The target is an archaeal PRC-barrel domain-containing protein.

Target sequence: MVLLSDMYGKQIISNEGKRIGTVEDLIIDFEEGKIASMLTVKIDSLIRSDHTAQLLKKNSVSYDRVKNVSETVIVGASEAKR

Starting nanobody (VHH) sequence: QVQLQESGGGLVQAGGSLRLSCTTSGFTSNILILSWFRQAPGEEREFVGAINRNSGTTDYADSVKGRFTISRDNAKNTFYLQMNSLKTEDTAVYYCAALSLLSSSVLRLRLYWGQGTQVTVSS

Co-folded model of the target and the binder:
């Protein structure tokens, strides 16, 4: 089990080894009690925008892509491979 | 089925105070940011202030800092904009907005807007 506080600051790296970013913030689904997405920006840095949905989507990595969490977060492709 | 409803607008003299309300309905508990914007005729929409619903962090436009305060009442699904020391340049339609997570399985975020409430500050 990974504590939410332990996610912050971890590098996000693809299966192919590409660095995607650093976990700066999280989107939590409080209805389901799970992490929805990791953000490579802080939500509060975008709080003034009237385009926050688009800006957050551009800077997010869906949590369902996560393959492994250790010192780094390893993620798969954004689309499923056959 | 998702709605934001502003209220509390009206006519007030400069130096006066007014409290706007934004009542949210049809939202899940997954609202991330609640914000206020304003727009005067012929002007672009301007950020007024916002609150991160999780952290409680607030931010305000420089033009309103020290005069406007955002607060919330989660039990009533309402957040407020307390406007003090009003100036004629505060005259605008005020909009509340809510950034909501609609689906976590496919990250779906949407920014919802209210219809606006008129605030007029006379000299």
């Amino acid at each position: 089990m990974v504590l939410l506080s332990d996610m912050y600051g971890k590098q996000i790296i693809s299966n192919e080894g590409k660095r995607i970013g650093t976990v700066e913030d999280l989107i939590i689904d409080f209805e389901e009690g799970k992490i929805a997405s990791m953000l490579t920006v802080k939500i509060d840095s975008l709080i003034r925008s009237d385009h926050t949905a688009q800006l957050l989507k551009k800077n997010s990595v869906s949590y369902d892509r996560v393959k492994n969490v250790s010192e780094t977060v390893i993620v798969g492709a954004s689309e499923a491979k056959r | 089925q998702v709605q934001l409803q502003e209220s509390g607008g009206g006519l007030v003299q400069a130096g006066g105070s007014l409290r706007l309300s934004c009542t949210t309905s049809g939202f899940t508990s997954n609202i991330l940011i609640l914000s206020w914007f304003r727009q005067a005729p012929g002007e672009e929409r301007e950020f007024v202030g916002a609150i991160n619903r999780n952290s409680g962090t607030t931010d305000y436009a420089d033009s309103v800092k020290g005069r406007f305060t955002i607060s919330r009442d989660n039990a009533k699904n309402t957040f407020y904009l307390q406007m003090n020391s009003l100036k004629t340049e505060d005259t605008a339609v005020y909009y509340c907005a809510a950034l909501s997570l609609l689906s976590s399985s496919v990250l779906r975020l949407r920014l919802y807007w209210g219809q606006g409430t008129q605030v007029t500050v006379s000299s």

All structures and outcomes here are computed predictions, and none has been measured experimentally.

The first variant is Thr28Arg in the binder's CDR1 (numbering runs sequentially along each chain). Thr28 has no consistent contact with the target. Predicted affinity stays about the same, so the starting design remains the parent sequence. Arg28 does form a salt bridge with target Glu31, but an exposed ion pair may earn back little more than the cost of ordering a long side chain.

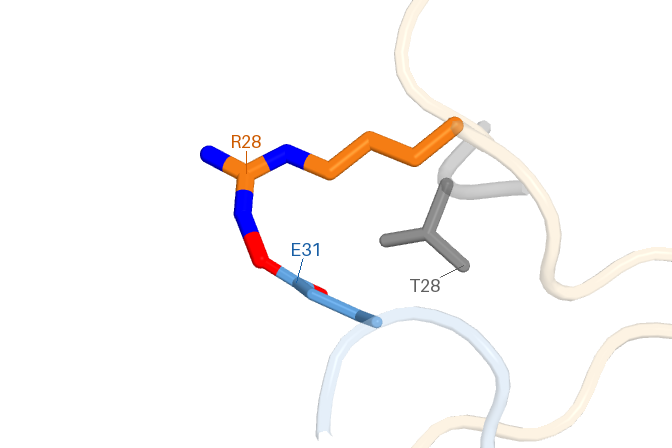
Thr28Arg beside target Glu31, with the old side chain in gray, the new one in orange and the target in blue. Here and below, any dashes link polar atoms that lie close in one sampled model; the text counts only contacts that most of the models share.

Leu101His changes a CDR3 leucine that rests against target Ile27 and Asp29. The modelled interface deteriorates sharply. The variant has no reliable placement on the target, so its new contacts are unknown. A polar, rigid imidazole is probably a poor substitute for an aliphatic group next to that isoleucine.

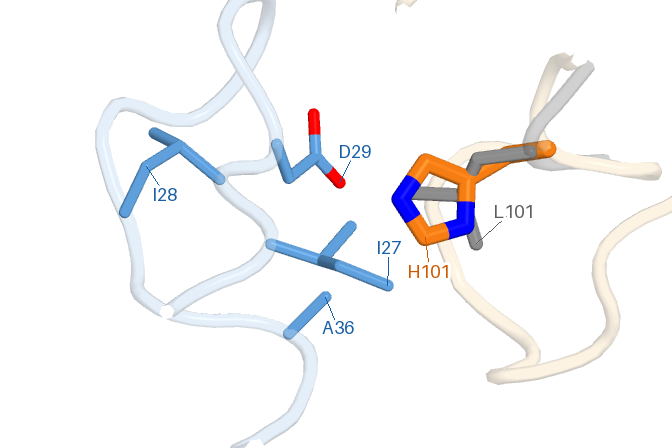
Leu101His with target Ile27, Ile28, Asp29 and Ala36.

Also in CDR3, Leu99Gln replaces a side chain in contact with target Thr52 and Ala53. Predicted affinity decreases greatly, and no convincing complex emerges. Glutamine is close to leucine in size, which suggests that the trouble is polarity: its amide would give up water to lie against a largely nonpolar patch.

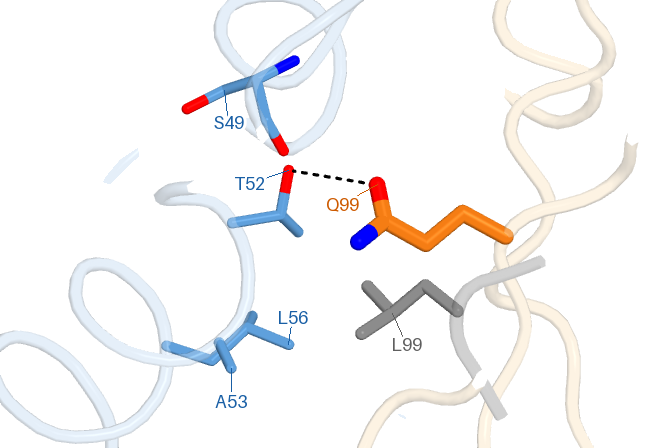
Leu99Gln with target Ser49, Thr52, Ala53 and Leu56.

In CDR2, Thr57Ile alters a residue that both touches target Asp44 and hydrogen-bonds to it. The modelled interaction gets weaker. Ile57 still lies against the aspartate, but the hydrogen bond is gone. Since isoleucine keeps threonine's branched shape, the missing hydroxyl is the likely cause.

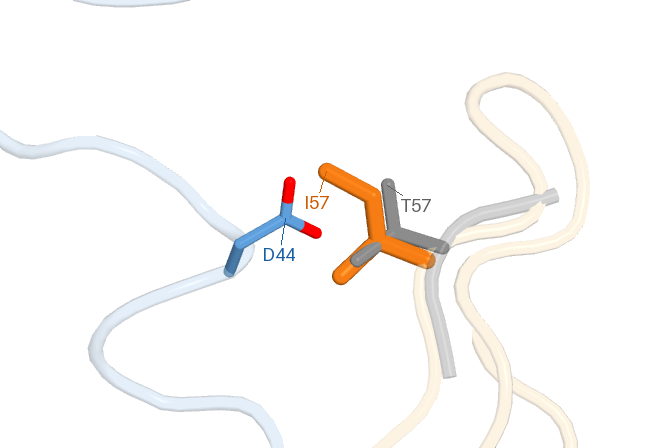
Thr57Ile next to target Asp44.

Ala50Phe puts an aromatic ring where a CDR2 methyl group meets target Ile47. This replacement is expected to reduce affinity severely. The binder can no longer be positioned with confidence. A larger hydrophobic residue helps only if there is space to fill, and alanine may already occupy what is available.

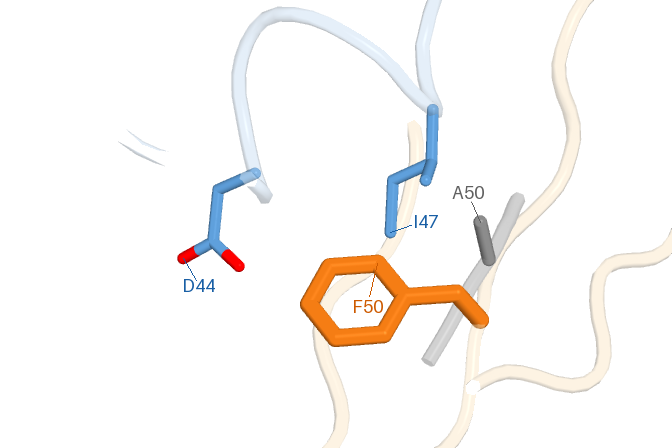
Ala50Phe with target Asp44 and Ile47.

Ala50Tyr replaces the same alanine, against target Ile47, with a ring bearing a hydroxyl. The modelled interface deteriorates badly, again without a dependable bound structure. Both aromatics behave alike, which points to crowding that a polar tip cannot relieve.

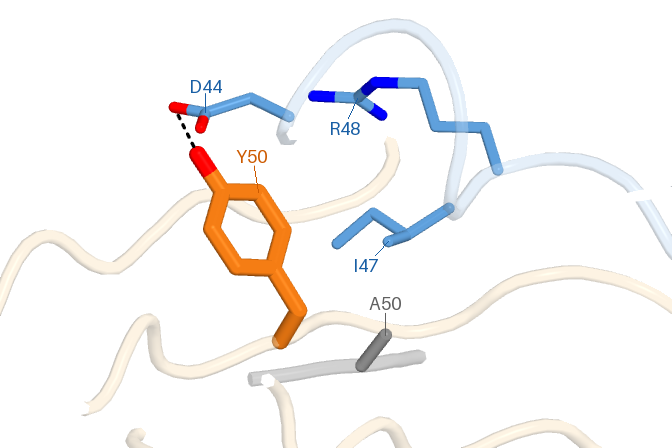
Ala50Tyr with target Asp44, Ile47 and Arg48.

Back in CDR1, Ser29Tyr changes a residue that only grazes target Phe30 and Glu31. There is a large decrease in predicted affinity. No trustworthy arrangement of the complex is found, and serine's faint contacts do not explain so big an effect. A broad, rigid ring might be hard for this loop to accommodate.

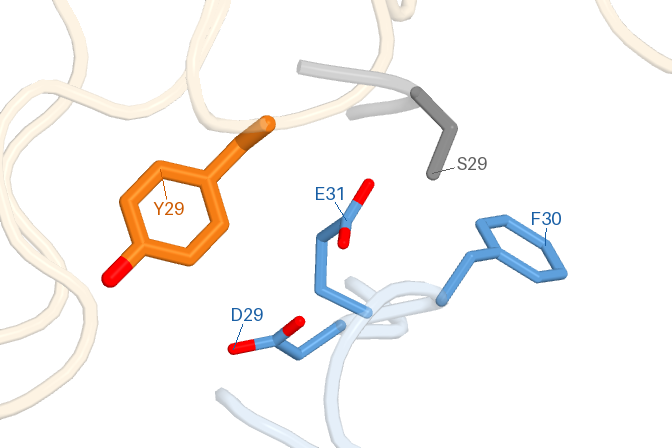
Ser29Tyr overlaid on the parent's pose, with target Asp29, Phe30 and Glu31.

Leu32Phe enlarges a CDR1 side chain that leans on target Ile27. Predicted affinity is essentially unchanged, and the parent sequence is kept. Phe32 has no persistent target contact, but binder Thr28, Ser29 and Asn30 gain hydrogen bonds to the target backbone at Phe30, Ile28 and Leu26, respectively. Binder Asn54 loses touch with target Phe30, while binder Lys65 is no longer near the like charge of target Arg48. The gains and losses seem to cancel.

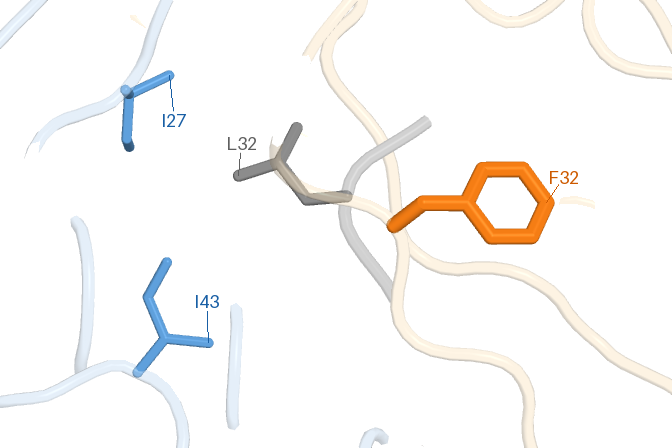
Leu32Phe with target Ile27 and Ile43.

Leu32Arg brings a positive charge to that same contact with target Ile27. The modelled interaction gets much weaker, leaving no well-defined binding geometry. Given that phenylalanine is tolerated, the likely problem is a charged group among the target's isoleucines.

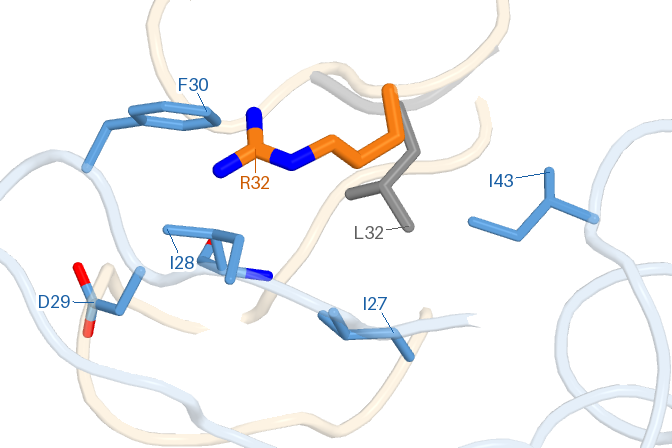
Leu32Arg overlaid on the parent's pose, with target Ile27, Ile28, Asp29, Phe30 and Ile43.

The next variant is Leu109Trp in CDR3. The leucine sits against target Ala53 and Leu56, and a backbone hydrogen bond links it to target Lys57. Predicted affinity decreases. Trp109 keeps the nonpolar contacts and reaches target Ile27, but lacks the hydrogen bond. Binder Leu32, Leu99 and Leu107 pick up target Ile43, Leu56 and Val61, respectively, while binder Leu101 loses Ile27. The bulky indole may be pushing its neighbors into a poorer fit despite the added contacts.

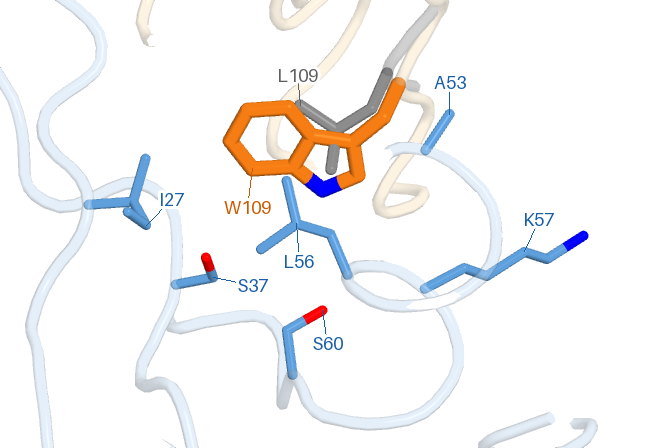
Leu109Trp with target Ile27, Ser37, Ala53, Leu56, Lys57 and Ser60.

Leu109Ile keeps the volume but moves the branch point of the residue facing target Ala53, Leu56 and Lys57. The modelled interaction probably gets weaker, though this is uncertain, and leucine stays. Ile109 still touches Ala53 and Leu56 without the backbone bond to Lys57, and binder Leu99 gains contact with Leu56. Branching next to the backbone may suit this loop less well.

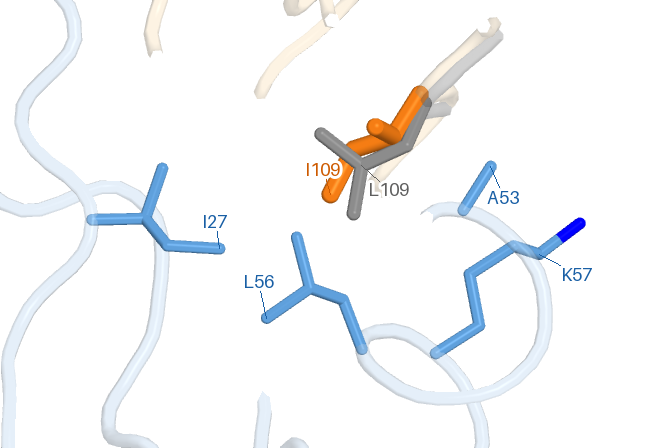
Leu109Ile with target Ile27, Ala53, Leu56 and Lys57.

Ile33Asp swaps a CDR1 residue nestled against target Ile43 and Ile47 for a short acid. A steep decrease in predicted affinity follows, and the binder finds no credible position. The replacement presumably both removes hydrophobic packing and forces a carboxylate against a surface that cannot solvate it.

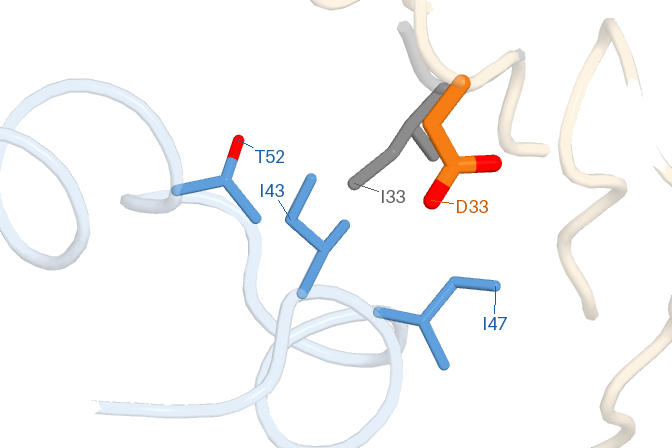
Ile33Asp overlaid on the parent's pose, with target Ile43, Ile47 and Thr52.

Thr57Asn returns to the CDR2 threonine that touches and hydrogen-bonds to target Asp44. The modelled interface improves, and this variant becomes the parent sequence. Asn57 keeps a hydrogen bond to Asp44 without the packing, the reverse of isoleucine, so hydrogen bonding appears to be what matters here. The contacts alone do not show why asparagine beats threonine, though its amide may meet the carboxylate at a better angle.

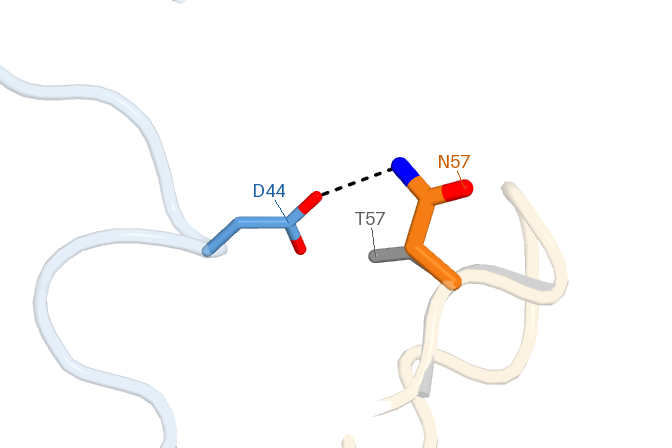
Thr57Asn next to target Asp44.

On that background, Ser104Asp changes a CDR3 serine that hydrogen-bonds to target Asp29 and fits against both Asp29 and Ala36. It is expected to reduce affinity greatly. Asp104 makes no lasting contact with the target. Binder Asn30 and Leu101 lose their hydrogen bond and packing, respectively, with Asp29, and binder Leu107 leaves target Ser37, although binder Asn52 gains packing against target Asp44. Repulsion between the new acid and target Asp29 plausibly opens up this region.

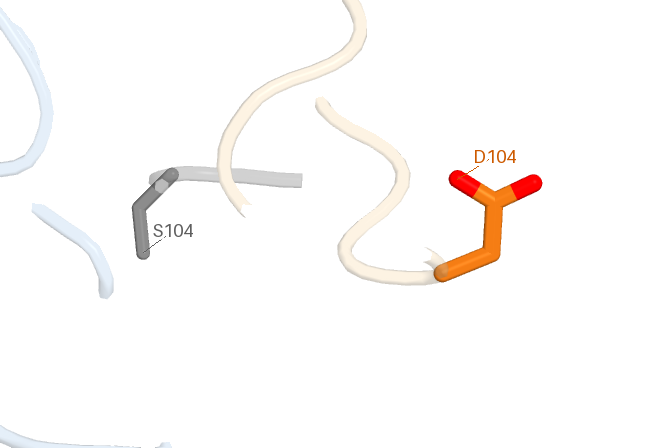
Ser104Asp, with the parent binder overlaid on the new pose and no target residue near enough to draw.

Ser104Pro replaces the same serine, beside target Asp29 and Ala36, with an uncharged ring. The modelled interface deteriorates markedly. Pro104 touches Asp29 but cannot donate a hydrogen bond. Binder Asn30 loses its bonds to Asp29 and the backbone of target Phe30, and binder Leu101 also parts from Asp29. Both replacements at this position remove the hydroxyl, suggesting that it helps organize the surrounding contacts, and proline may distort the loop as well.

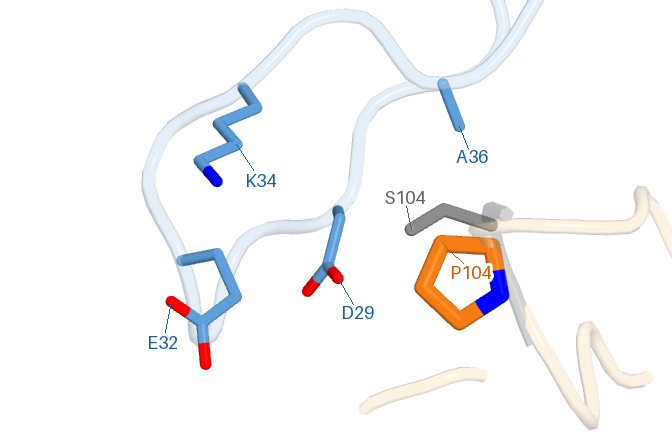
Ser104Pro with target Asp29, Glu32, Lys34 and Ala36.

Leu109Phe revisits the CDR3 leucine, which in the current parent sequence touches target Ile27, Ala53 and Leu56. Predicted affinity increases, so Phe109 joins Asn57 in the parent sequence. The ring retains those contacts and adds packing against target Lys57. Binder Leu32 gains target Ile43, binder Leu99 gains target Leu56, and binder Leu101 trades target Ile27 for Ala36. Tryptophan causes similar shifts, so they cannot be the whole explanation. A phenyl ring may fill the space without an indole's crowding, although the two are tested in different parent sequences.

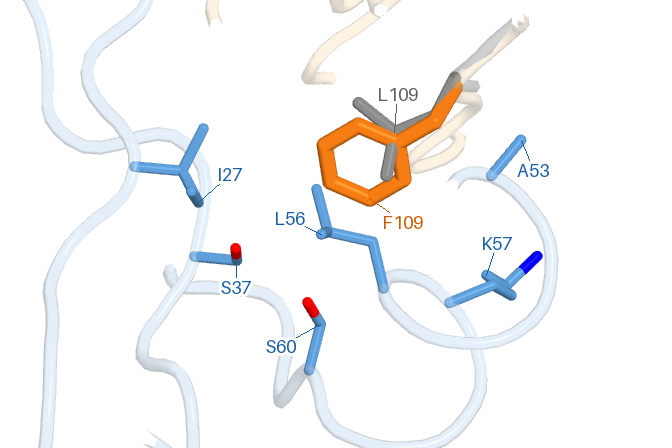
Leu109Phe with target Ile27, Ser37, Ala53, Leu56, Lys57 and Ser60.

Asn52Gly removes a CDR2 side chain that hydrogen-bonds to target Asp44. The modelled interaction gets far weaker. Gly52 has no stable contact, and binder Asn57 loses its own bond to Asp44. Binder Ala50 and Leu32 also separate from target Ile47 and Ile43, respectively. Asn52 seems to hold this area in register, and glycine's flexibility may compound its loss.

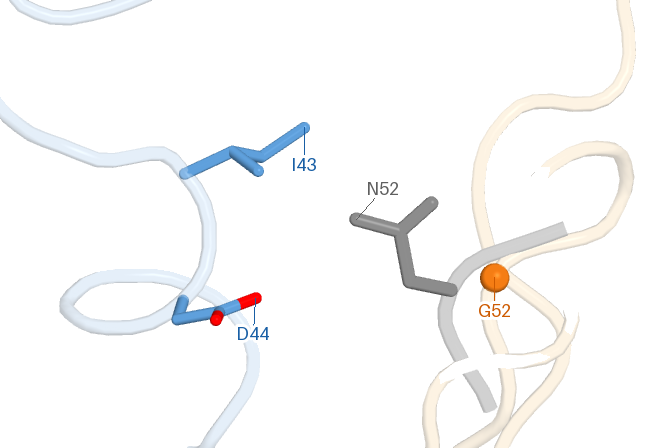
Asn52Gly with target Ile43 and Asp44.

Ser29Arg lengthens a CDR1 residue that now hydrogen-bonds to target Glu31. Predicted affinity holds level, and serine is retained. Arg29 lies against Glu31 in place of the hydrogen bond, apparently an even trade. Its flexible chain may find room where tyrosine's ring, in the earlier parent sequence, cannot.

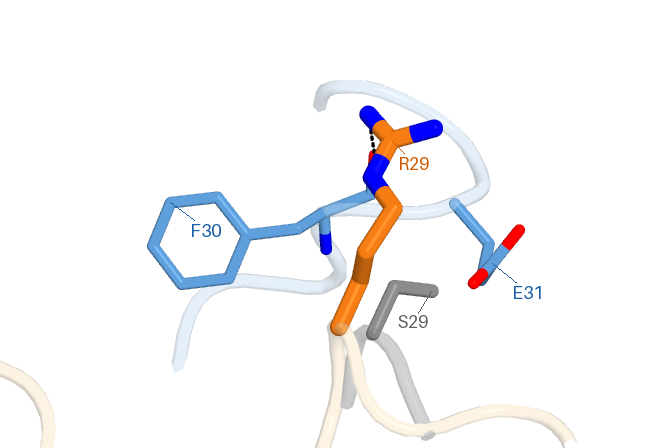
Ser29Arg with target Phe30 and Glu31.

Ser35Ile adds hydrophobic bulk at the end of CDR1, where serine just brushes target Ile47. The modelled interface deteriorates, and the replacement is dropped. Ile35 does pack against Ile47, so the contacts offer no clear explanation. The branched side chain might crowd neighboring binder residues.

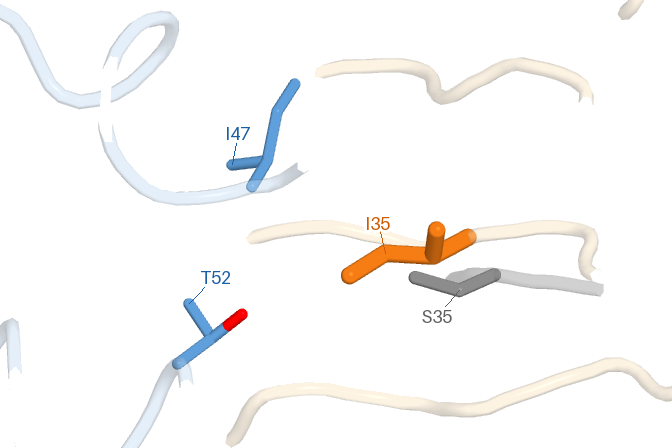
Ser35Ile with target Ile47 and Thr52.

The best design overall carries Thr57Asn and Leu109Phe. Together they are expected to enhance affinity greatly over the starting nanobody, with moderate confidence in the modelled interface.

Final sequence: QVQLQESGGGLVQAGGSLRLSCTTSGFTSNILILSWFRQAPGEEREFVGAINRNSGNTDYADSVKGRFTISRDNAKNTFYLQMNSLKTEDTAVYYCAALSLLSSSVLRFRLYWGQGTQVTVSS

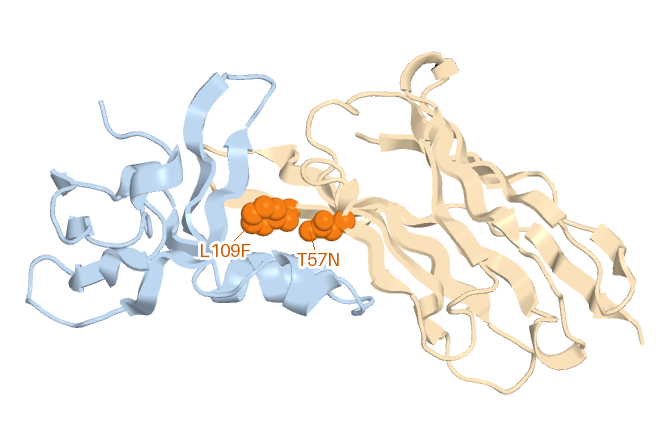
The final complex, with the target in pale blue, the binder in pale orange, and binder Asn57 and Phe109 as orange spheres.

For this target, the predictions favor a hydrophobic center flanked by neutral hydrogen-bond donors. Binder Leu32, Ile33, Ala50, Leu99 and Phe109 cover the target surface formed by Ile27, Ile43, Ile47, Ala53 and Leu56, with binder Leu101 and Leu107 against target Ala36. Size matters within that center: position 50 does far better as alanine than as an aromatic, position 32 accepts leucine or phenylalanine, and phenylalanine is the best residue tried at 109.

On the flanks, target Asp44 is best served by binder Asn52 and Asn57, and target Asp29 by binder Asn30 and Ser104. The model also includes salt bridges from binder Arg45 to target Asp50 and from binder Asp59 to target Arg48, with framework aromatics packed nearby, but no variant tests their importance.

The predictions disfavor polar or charged replacements at binder positions 32, 33, 99 and 101, as well as tyrosine at 29, isoleucine at 35, tryptophan at 109, and any loss of the donors at 52, 57 and 104. Adding arginine near target Glu31 is tolerated but brings no predicted gain.